Antibody interface review: ADP-ribosylation/crystallin J1

The target is a protein annotated as ADP-ribosylation/crystallin J1, or possibly one domain of it. The site spans helices, strands and loops, and mixes aromatic and aliphatic side chains with charges of both signs.

Target sequence: MKSDRTAQTPPTTTLWRPTGPQELALVEAADWRAWPPRLPEQPIFYPVLNEDYAIRIARDWNVPASGVGYVTRFEADTAFLARYPVQQAGGRTILELWVPAEELGEFNRHIVGRIEVVHEFRPQS

Starting antibody Fv: VH: EVQLVQSGAEVKKPGSSVKVSCKASGGSSENYSDSWVRQAPGQGLEWMGVIYPIFGTTNYAQKFQGRVTITADESTSTAYMELSSLRSEDTAVYYCARSFGGGTAFFSWGQGTLVTVSS VL: NFMLTQPHSVSESPGKTVTISCTRSSGSITDHGVQWYQQRPGSAPTTVIYENSRRPSGVPDRFSGSIDSSSNSASLTISGLKTEDEADYYCQSYDIEADEIVFGGGTKLTVL

Here is the predicted structure of the unmutated complex.
Amino acid sequence: MKSDRTAQTPPTTTLWRPTGPQELALVEAADWRAWPPRLPEQPIFYPVLNEDYAIRIARDWNVPASGVGYVTRFEADTAFLARYPVQQAGGRTILELWVPAEELGEFNRHIVGRIEVVHEFRPQS
Amino acid sequence: EVQLVQSGAEVKKPGSSVKVSCKASGGSSENYSDSWVRQAPGQGLEWMGVIYPIFGTTNYAQKFQGRVTITADESTSTAYMELSSLRSEDTAVYYCARSFGGGTAFFSWGQGTLVTVSS
Amino acid sequence: NFMLTQPHSVSESPGKTVTISCTRSSGSITDHGVQWYQQRPGSAPTTVIYENSRRPSGVPDRFSGSIDSSSNSASLTISGLKTEDEADYYCQSYDIEADEIVFGGGTKLTVL
């Protein structure tokens, strides 16, 4: 089946999420297509729009906390994301979206393609 | 759910400094930011600044530039706010407040620390 | 820099509905999400609305938030008023260009 050349591919937005091995194992169990439900004390799922921000979290937070830090990357429908204003702080060094935990199921259905690991950090020996 | 517990009340003389602590316990291990907000007696809330502990970077309200220093000690899960060159108008309750990630909405607040500046 | 202006006080009877306004002085109210905090006397604030209209877990659905771009304002609406709703209410937003949190002046709600 071939795509219609006159149809426009719906625009997507690239998002990143730094994570540890426990969450990543759940993403893998979901065939790399969905983020796991939030814990009760975690009312917000927050993917980020800066790769450098994700790298700094994975390296400087996830590694000390769990021994390894990952940066994941994924695409989501731009039109769907319009409901989530970008949280911008620290000038342009912090760009993130806030997805309420109760909306994460719907958010997952708007991920296009697979969630990919693009960086892995470990403690230096 | 994260709980923020602040140091006790302080009485200070004009021209001195105060350092208030805010210790976090419980809750998620996710990235966060800690802000300091004060409230003078009978007045509203006034934001002073924020720290992003992962990066060790801060941002201060222009009104407090040069007088406020916000720090964090991740080994003890404690943030600190130091205000120097105290004046009587600095008499207020000082709150720490936490957001998820680098966000600008606060979901947890410390109990507040009364700082009284008098001769 | 912008200011958020709230009425000093509002009052209404139990069971009724009250609306507290929050007007932004320059730039657009839509530039960043608006939060609402409740503060009872002697207590720290608590969050009742974030990102214009969202409720944290545990906040009753009789609390609602909205924005109106034509009046450049946000509103907190409390229906079915209870005496426990008597508190100070603050709106809050973020000044992107100054990189600062901005609070409204606060509104004292009295439930008669």
């Amino acid at each position: 089946m071939k795509s219609d050349r006159t149809a426009q591919t719906p625009p997507t937005t690239t998002l990143w999420r730094p994570t540890g091995p426990q969450e990543l194992a759940l993403v893998e169990a979901a065939d790399w297509r969905a983020w796991p439900p939030r814990l009760p004390e975690q009312p917000i799922f927050y993917p980020v729009l800066n790769e450098d921000y994700a790298i700094r979290i994975a390296r400087d937070w996830n590694v000390p906390a769990s021994g390894v830090g990952y940066v994941t990357r994924f695409e989501a429908d731009t039109a769907f994301l319009a409901r989530y204003p970008v949280q911008q702080a620290g000038g342009r060094t912090i760009l993130e979206l806030w997805v309420p935990a109760e909306e994460l199921g719907e958010f997952n259905r708007h991920i296009v393609g697979r969630i990919e690991v693009v960086h892995e950090f470990r403690p230096q020996s | 759910e994260v709980q923020l517990v602040q140091s006790g009340a302080e009485v200070k003389k004009p021209g001195s400094s105060v350092k208030v602590s805010c210790k976090a316990s419980g809750g998620s291990s996710e990235n966060y930011s800690d802000s300091w907000v004060r409230q003078a007696p009978g007045q509203g809330l006034e934001w002073m600044g924020v720290i992003y502990p992962i990066f060790g970077t801060t941002n201060y309200a222009q009104k407090f530039q040069g007088r406020v220093t916000i720090t964090a000690d991740e080994s003890t899960s404690t943030a600190y706010m130091e205000l120097s060159s105290l004046r009587s108008e600095d008499t207020a309750v000082y709150y720490c407040a936490r957001s998820f990630g680098g966000g600008t909405a606060f979901f947890s607040w410390g109990q507040g620390t009364l700082v009284t500046v008098s001769s | 820099n912008f200011m958020l202006t709230q009425p000093h006080s509002v009052s209404e009877s139990p069971g009724k509905t009250v609306t507290i306004s929050c007007t932004r002085s320059s730039g657009s109210i839509t530039d960043h999400g608006v939060q609402w905090y409740q503060q009872r006397p002697g207590s720290a604030p608590t969050t009742v609305i974030y990102e214009n209209s969202r409720r944290p877990s545990g906040v009753p659905d009789r609390f609602s938030g909205s924005i109106d771009s034509s009046s450049n304002s946000a509103s907190l609406t409390i229906s079915g008023l209870k005496t426990e709703d008597e508190a100070d209410y603050y709106c809050q937003s973020y000044d992107i260009e100054a990189d600062e949190i901005v609070f409204g002046g606060g509104t004292k709600l009295t439930v008669l």

All structures and binding changes here are computational predictions, not experimental observations. Numbering runs sequentially along each chain. Antibody residues are marked heavy or light, and all others belong to the target.

The first mutant changes heavy serine 29 to glutamate, heavy asparagine 31 to threonine, heavy isoleucine 54 to leucine and light glutamate 51 to isoleucine. The serine and asparagine make backbone hydrogen bonds to Trp61 and Tyr46 respectively, the isoleucine lies against Ile57, Asp60 and Trp61, and the glutamate hydrogen-bonds to Gln87. Here the substitutions raise predicted binding, and the mutant becomes the baseline, the design to build on. Heavy Thr31 adds a second bond to Tyr46 and meets Ile57 and Trp61, heavy Leu54 gains a backbone bond to Arg56, and light Ile51 rests on Pro85 and Trp98. More nonpolar contact may explain the gain, though no single substitution can be credited.

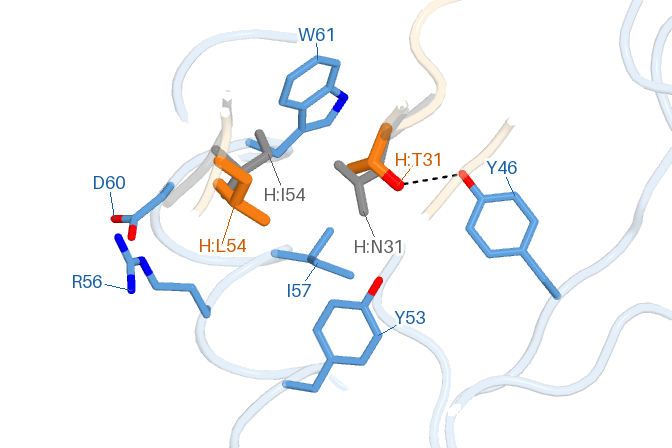
Heavy isoleucine 54 to leucine and asparagine 31 to threonine near Tyr46, Ile57 and Trp61, with old side chains gray, new ones orange and target residues blue. The close-ups each come from a single predicted structure, whose polar contacts are dashed; the discussion ignores those that don't recur across predictions.

Heavy glutamate 29 to aspartate shortens a CDR-H1 residue with a backbone bond to Trp61. With this applied, modelled binding is enhanced, and the baseline takes the aspartate. The Trp61 bond persists while heavy Glu30 loses one to Tyr46, so the contacts do not explain the improvement.

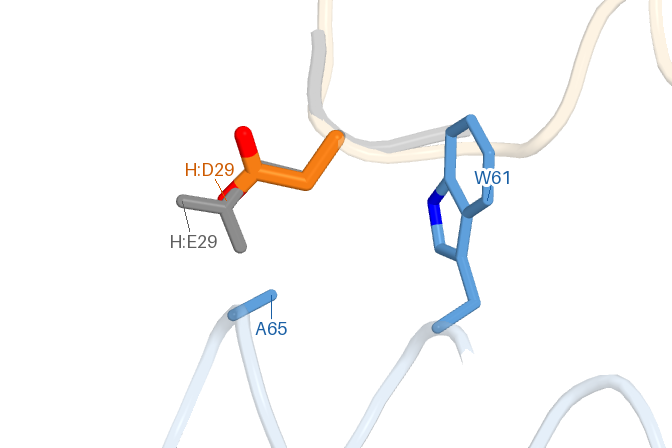
Heavy glutamate 29 to aspartate, with Trp61 and Ala65.

Heavy serine 28 to histidine replaces a small residue lying against Gln42. This mutant is predicted to bind less avidly than the baseline. The histidine only grazes Trp61, heavy Asp29 loses its Trp61 bond, and heavy Glu30 loses its salt bridge to Arg17. The larger ring probably displaces this stretch of CDR-H1.

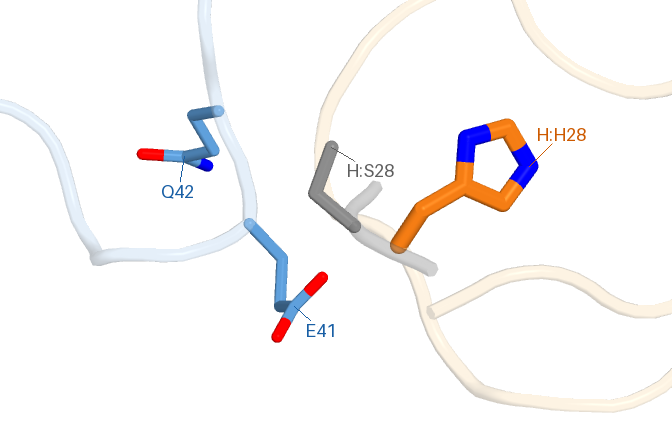
Heavy serine 28 to histidine, with Glu41 and Gln42.

The next mutant changes heavy aspartate 29 to leucine, phenylalanine 55 to tyrosine, glycine 103 to glutamate and phenylalanine 107 to glycine. The aspartate bonds to Trp61, heavy Phe55 contacts Tyr53, Arg56 and Ile94, heavy Gly103 lies near Glu96, and heavy Phe107 covers Pro43, Ile44 and Trp98. Here predicted binding falls sharply. No reliable complex emerges, but removing an aromatic ring and placing an acid beside Glu96 are plausible causes.

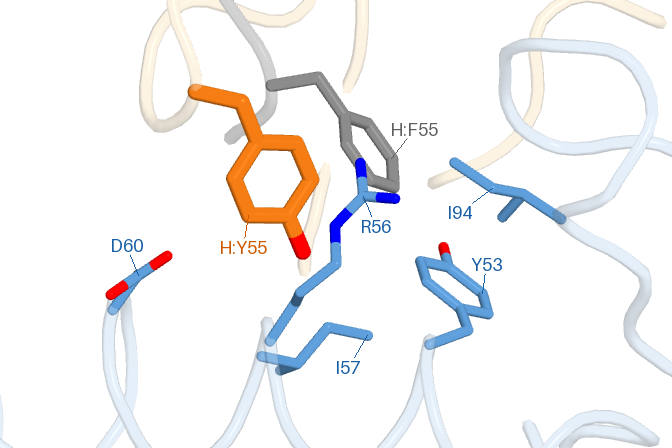
Heavy phenylalanine 55 to tyrosine, with Tyr53, Arg56 and Ile94.

Heavy glutamate 30 to methionine comes with light tyrosine 50 to isoleucine, isoleucine 96 to glutamine and aspartate 99 to serine. The glutamate pairs with Arg17 and Arg38, the tyrosine contacts Ile44, and the other two skim the loop around Gly90. With these applied, computed binding is greatly reduced. The antibody cannot be placed with confidence, so the loss of the salt bridges is only a suspected cause.

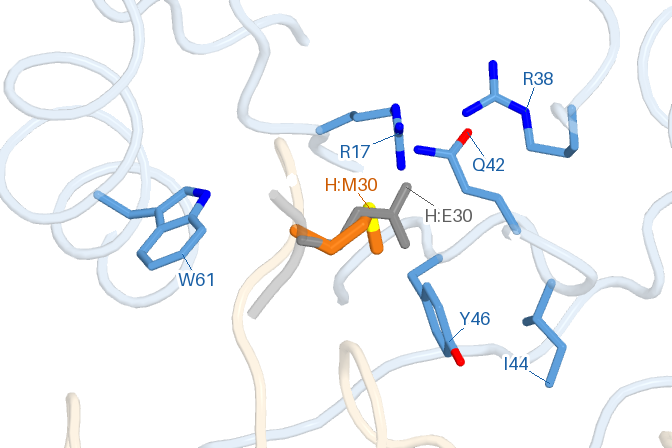
Heavy glutamate 30 to methionine, with Arg17, Arg38 and Tyr46.

Heavy aspartate 29 to glutamate, at the Trp61 bond, is paired with light isoleucine 96 to aspartate, at a faint contact with Gln88. The mutant is expected to bind less avidly than the baseline. Contacts hardly change, with light Asp96 just reaching Gln88 and Arg92. The earlier comparison at heavy position 29 suggests that the glutamate contributes to the loss.

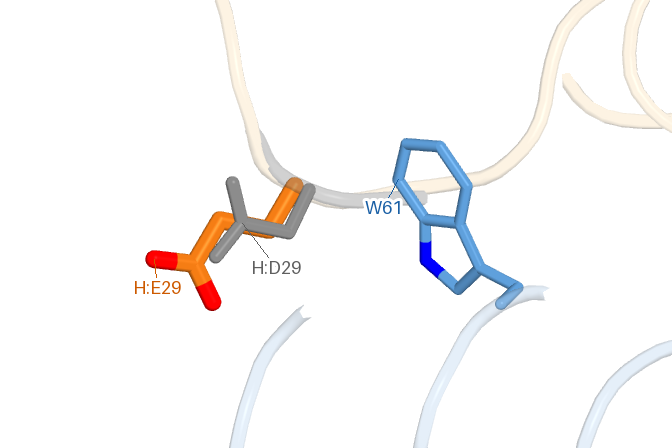
Heavy aspartate 29 to glutamate, with Trp61.

Heavy glycine 101 to lysine accompanies light tyrosine 50 to methionine. The glycine sits near Tyr46, Tyr53 and Glu96, and the tyrosine leans on Ile44. Here the pair lowers predicted binding steeply. There is no dependable structure to inspect; the lysine may lack room, or the missing ring may matter.

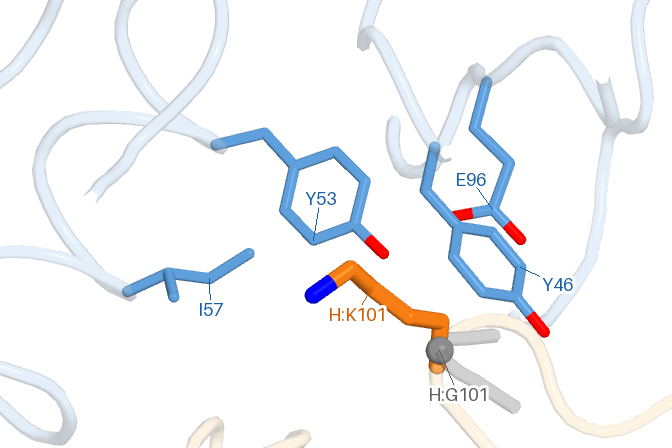
Heavy glycine 101 to lysine, with Tyr46, Tyr53 and Glu96.

Another mutant combines heavy leucine 54 to isoleucine, glycine 101 to glutamate and alanine 105 to isoleucine with light histidine 32 to threonine. The leucine lies along the helix bearing Trp61, the glycine near Glu96, the alanine on Trp98 and the histidine loosely beside Gln87. With these applied, modelled binding is much reduced. Again no trustworthy complex forms. Both replacements of heavy Gly101 fare badly, hinting at a tight space, although neither is tested alone.

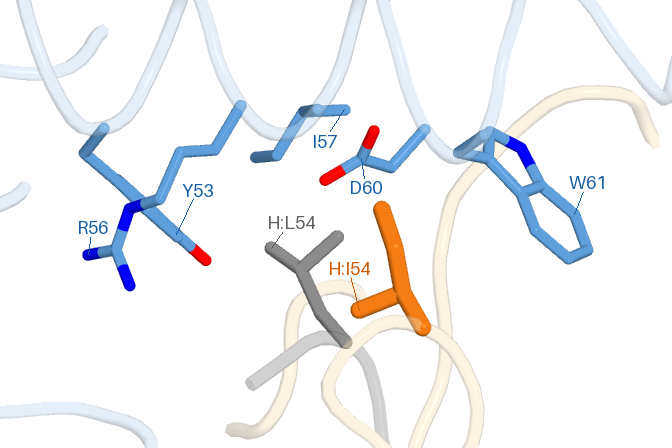
Heavy leucine 54 to isoleucine, with Arg56, Ile57, Asp60 and Trp61.

Heavy glutamate 30 to threonine alters the residue that bridges Arg17 and Arg38 and touches Gln42 and Tyr46. This mutant is predicted to bind less avidly than the baseline. Threonine retains only Tyr46, and the neighboring heavy Ser28 and Asp29 lose contacts too. A short neutral side chain apparently cannot stand in for a carboxylate that reaches two arginines.

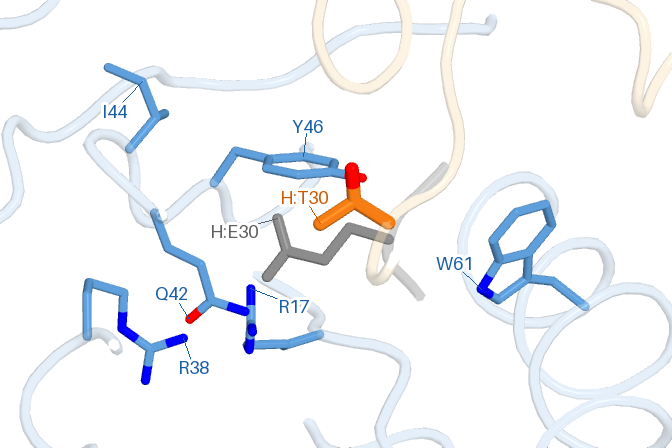
Heavy glutamate 30 to threonine, with Arg17, Arg38 and Tyr46.

Heavy glycine 26 to lysine joins heavy glycine 102 to valine. The first glycine has no stable contact, while the second makes a backbone bond to Glu96. Here the substitutions raise computed binding, and both enter the baseline. The valine keeps that bond and nestles among Gln87, Gln88, Ala89, Ile94 and Glu96, and heavy Thr104 gains a backbone bond to Gln87. Since the lysine merely brushes Glu41, filling space against these strands is the likelier cause, though the two are not separated.

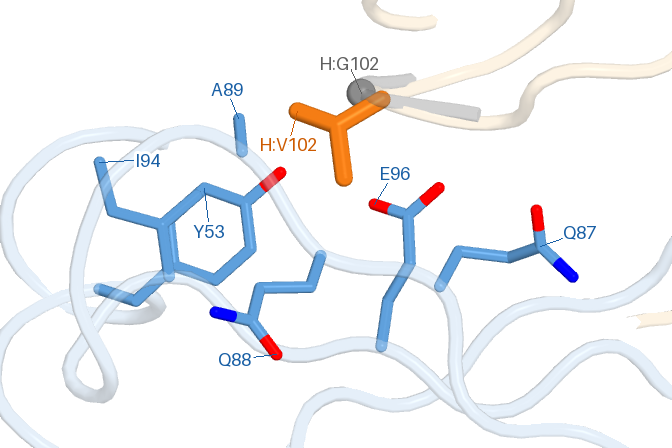
Heavy glycine 102 to valine, with Gln87, Ala89, Ile94 and Glu96.

Light isoleucine 96 to aspartate is now tried alone, at a position with no lasting contact in this baseline. With it applied, predicted binding is maintained, and the baseline stays unchanged. The aspartate only skims Gln88, probably too peripheral a contact to matter.

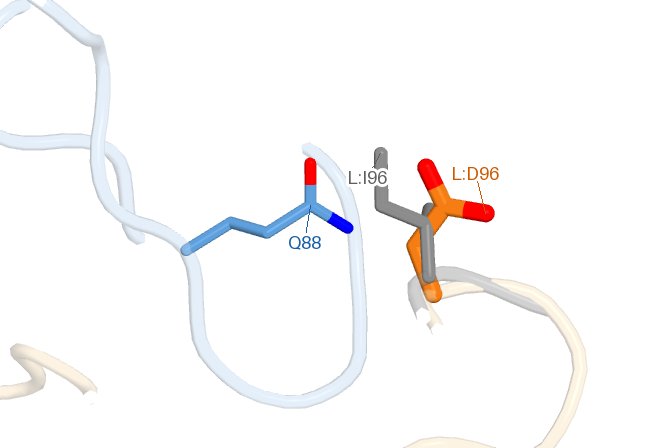
Light isoleucine 96 to aspartate, with Gln88.

The next mutant changes heavy aspartate 29 to serine, tyrosine 52 to aspartate, phenylalanine 100 to tyrosine and valine 102 to leucine. In order, the old residues contact Trp61, Ala89, the Pro43 and Tyr46 pair, and the strands around Ile94. It is expected to bind far less avidly than the baseline. Heavy Ser29 bonds to Gln42 instead, heavy Asp52 makes no steady contact, and heavy Tyr100 leaves Pro43. The leucine touches more residues, yet heavy Gly103 and Thr104 lose their backbone bonds, suggesting that added bulk shifts CDR-H3.

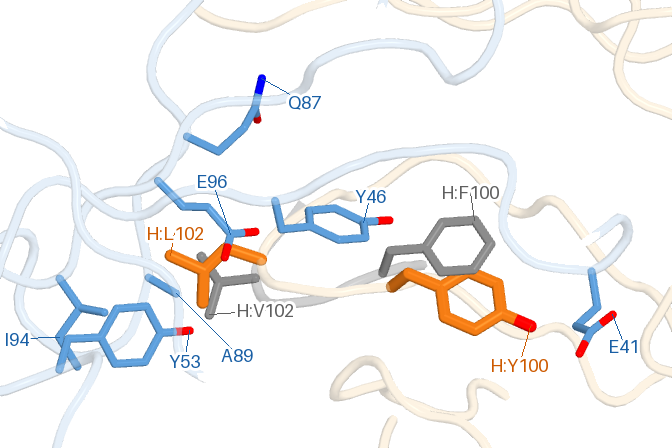
Heavy valine 102 to leucine and phenylalanine 100 to tyrosine, with Tyr46, Tyr53, Ile94 and Glu96.

Heavy phenylalanine 100 to tyrosine returns with heavy valine 102 to glutamate, heavy threonine 104 to proline and light isoleucine 51 to glutamate. The phenylalanine covers Pro43 and Tyr46, the valine and threonine bond to Glu96 and Gln87 respectively, and the isoleucine meets Pro85 and Trp98. Here modelled binding drops sharply. The tyrosine preserves its ring contacts, but heavy Glu102 sits close to the like-charged Glu96, the proline gives up the Gln87 bond, and light Glu51 trades nonpolar contact for a hydrogen bond. Charge repulsion and lost packing may both contribute.

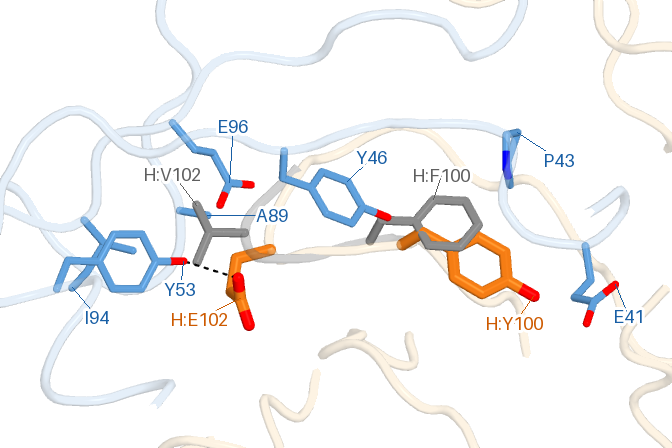
Heavy valine 102 to glutamate and phenylalanine 100 to tyrosine, with Pro43, Tyr46, Tyr53 and Glu96.

Heavy aspartate 29 to glutamate, at the Trp61 bond, is combined with light glycine 33 to serine, which lacks a stable contact. With both applied, computed binding is about the same, and neither is kept. The Trp61 bond remains and the serine finds no partner. The advantage of aspartate seems to depend on context, for reasons the contacts leave unclear.

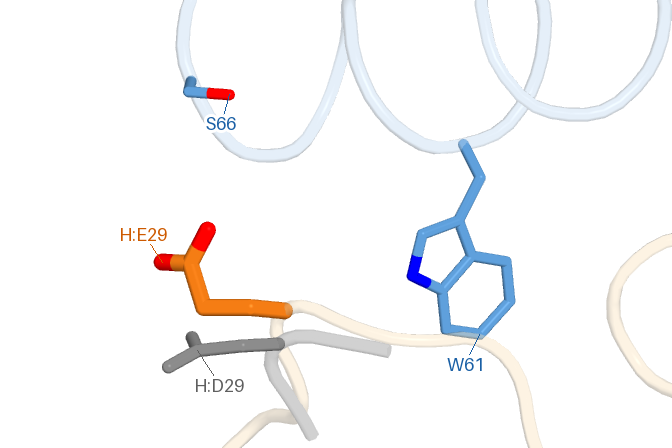
Heavy aspartate 29 to glutamate, with Trp61 and Ser66.

Light asparagine 52 to threonine changes a CDR-L2 residue with no persistent target contact. The mutant is predicted to bind about as well as the baseline and is not adopted. Threonine also stays unengaged, which probably explains the result.

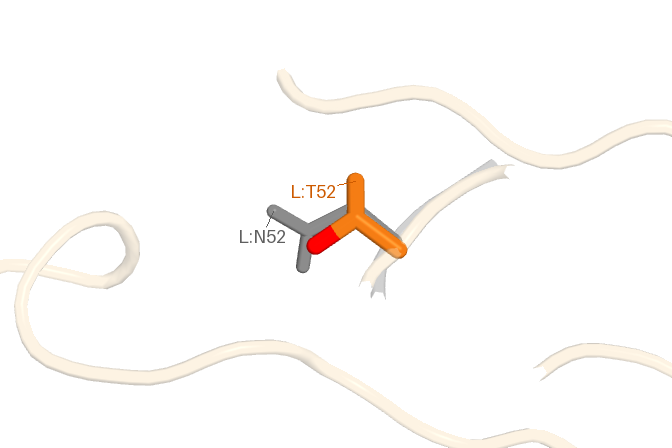
Light asparagine 52 to threonine, with no target residue near enough to draw.

The best design carries heavy Lys26, Asp29, Thr31, Leu54 and Val102 with light Ile51. It is predicted to bind far better than the start, through a confidently modelled interface.

Final sequence: VH: EVQLVQSGAEVKKPGSSVKVSCKASKGSDETYSDSWVRQAPGQGLEWMGVIYPLFGTTNYAQKFQGRVTITADESTSTAYMELSSLRSEDTAVYYCARSFGVGTAFFSWGQGTLVTVSS VL: NFMLTQPHSVSESPGKTVTISCTRSSGSITDHGVQWYQQRPGSAPTTVIYINSRRPSGVPDRFSGSIDSSSNSASLTISGLKTEDEADYYCQSYDIEADEIVFGGGTKLTVL

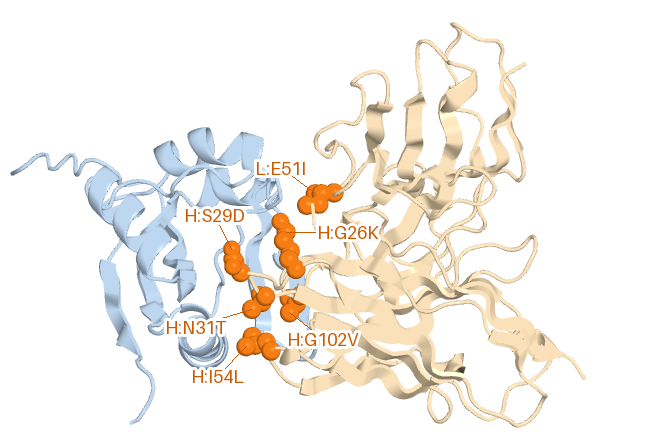
The final complex, with the target pale blue, the antibody pale orange and side chains that differ from the start as orange spheres.

For this target, the predictions favor glutamate at heavy 30 to pair with Arg17 and Arg38, flanked by a small residue at heavy 28, aspartate at heavy 29 (or glutamate in some contexts) and threonine at heavy 31 against Tyr46 and Trp61. In CDR-H3 they favor a compact hydrophobic residue at heavy 102, with the loop's backbone bonds to Glu96 and Gln87 intact. Aromatic rings at heavy 55, 100 and 107 and light 50, with aliphatic residues at heavy 54 and light 51, cover the nonpolar surface. Single substitutions argue against histidine at heavy 28 and against removing the charge at heavy 30. Combined mutants argue, less conclusively, against long side chains at heavy 101, acids beside Glu96 and loss of the rings over Ile44.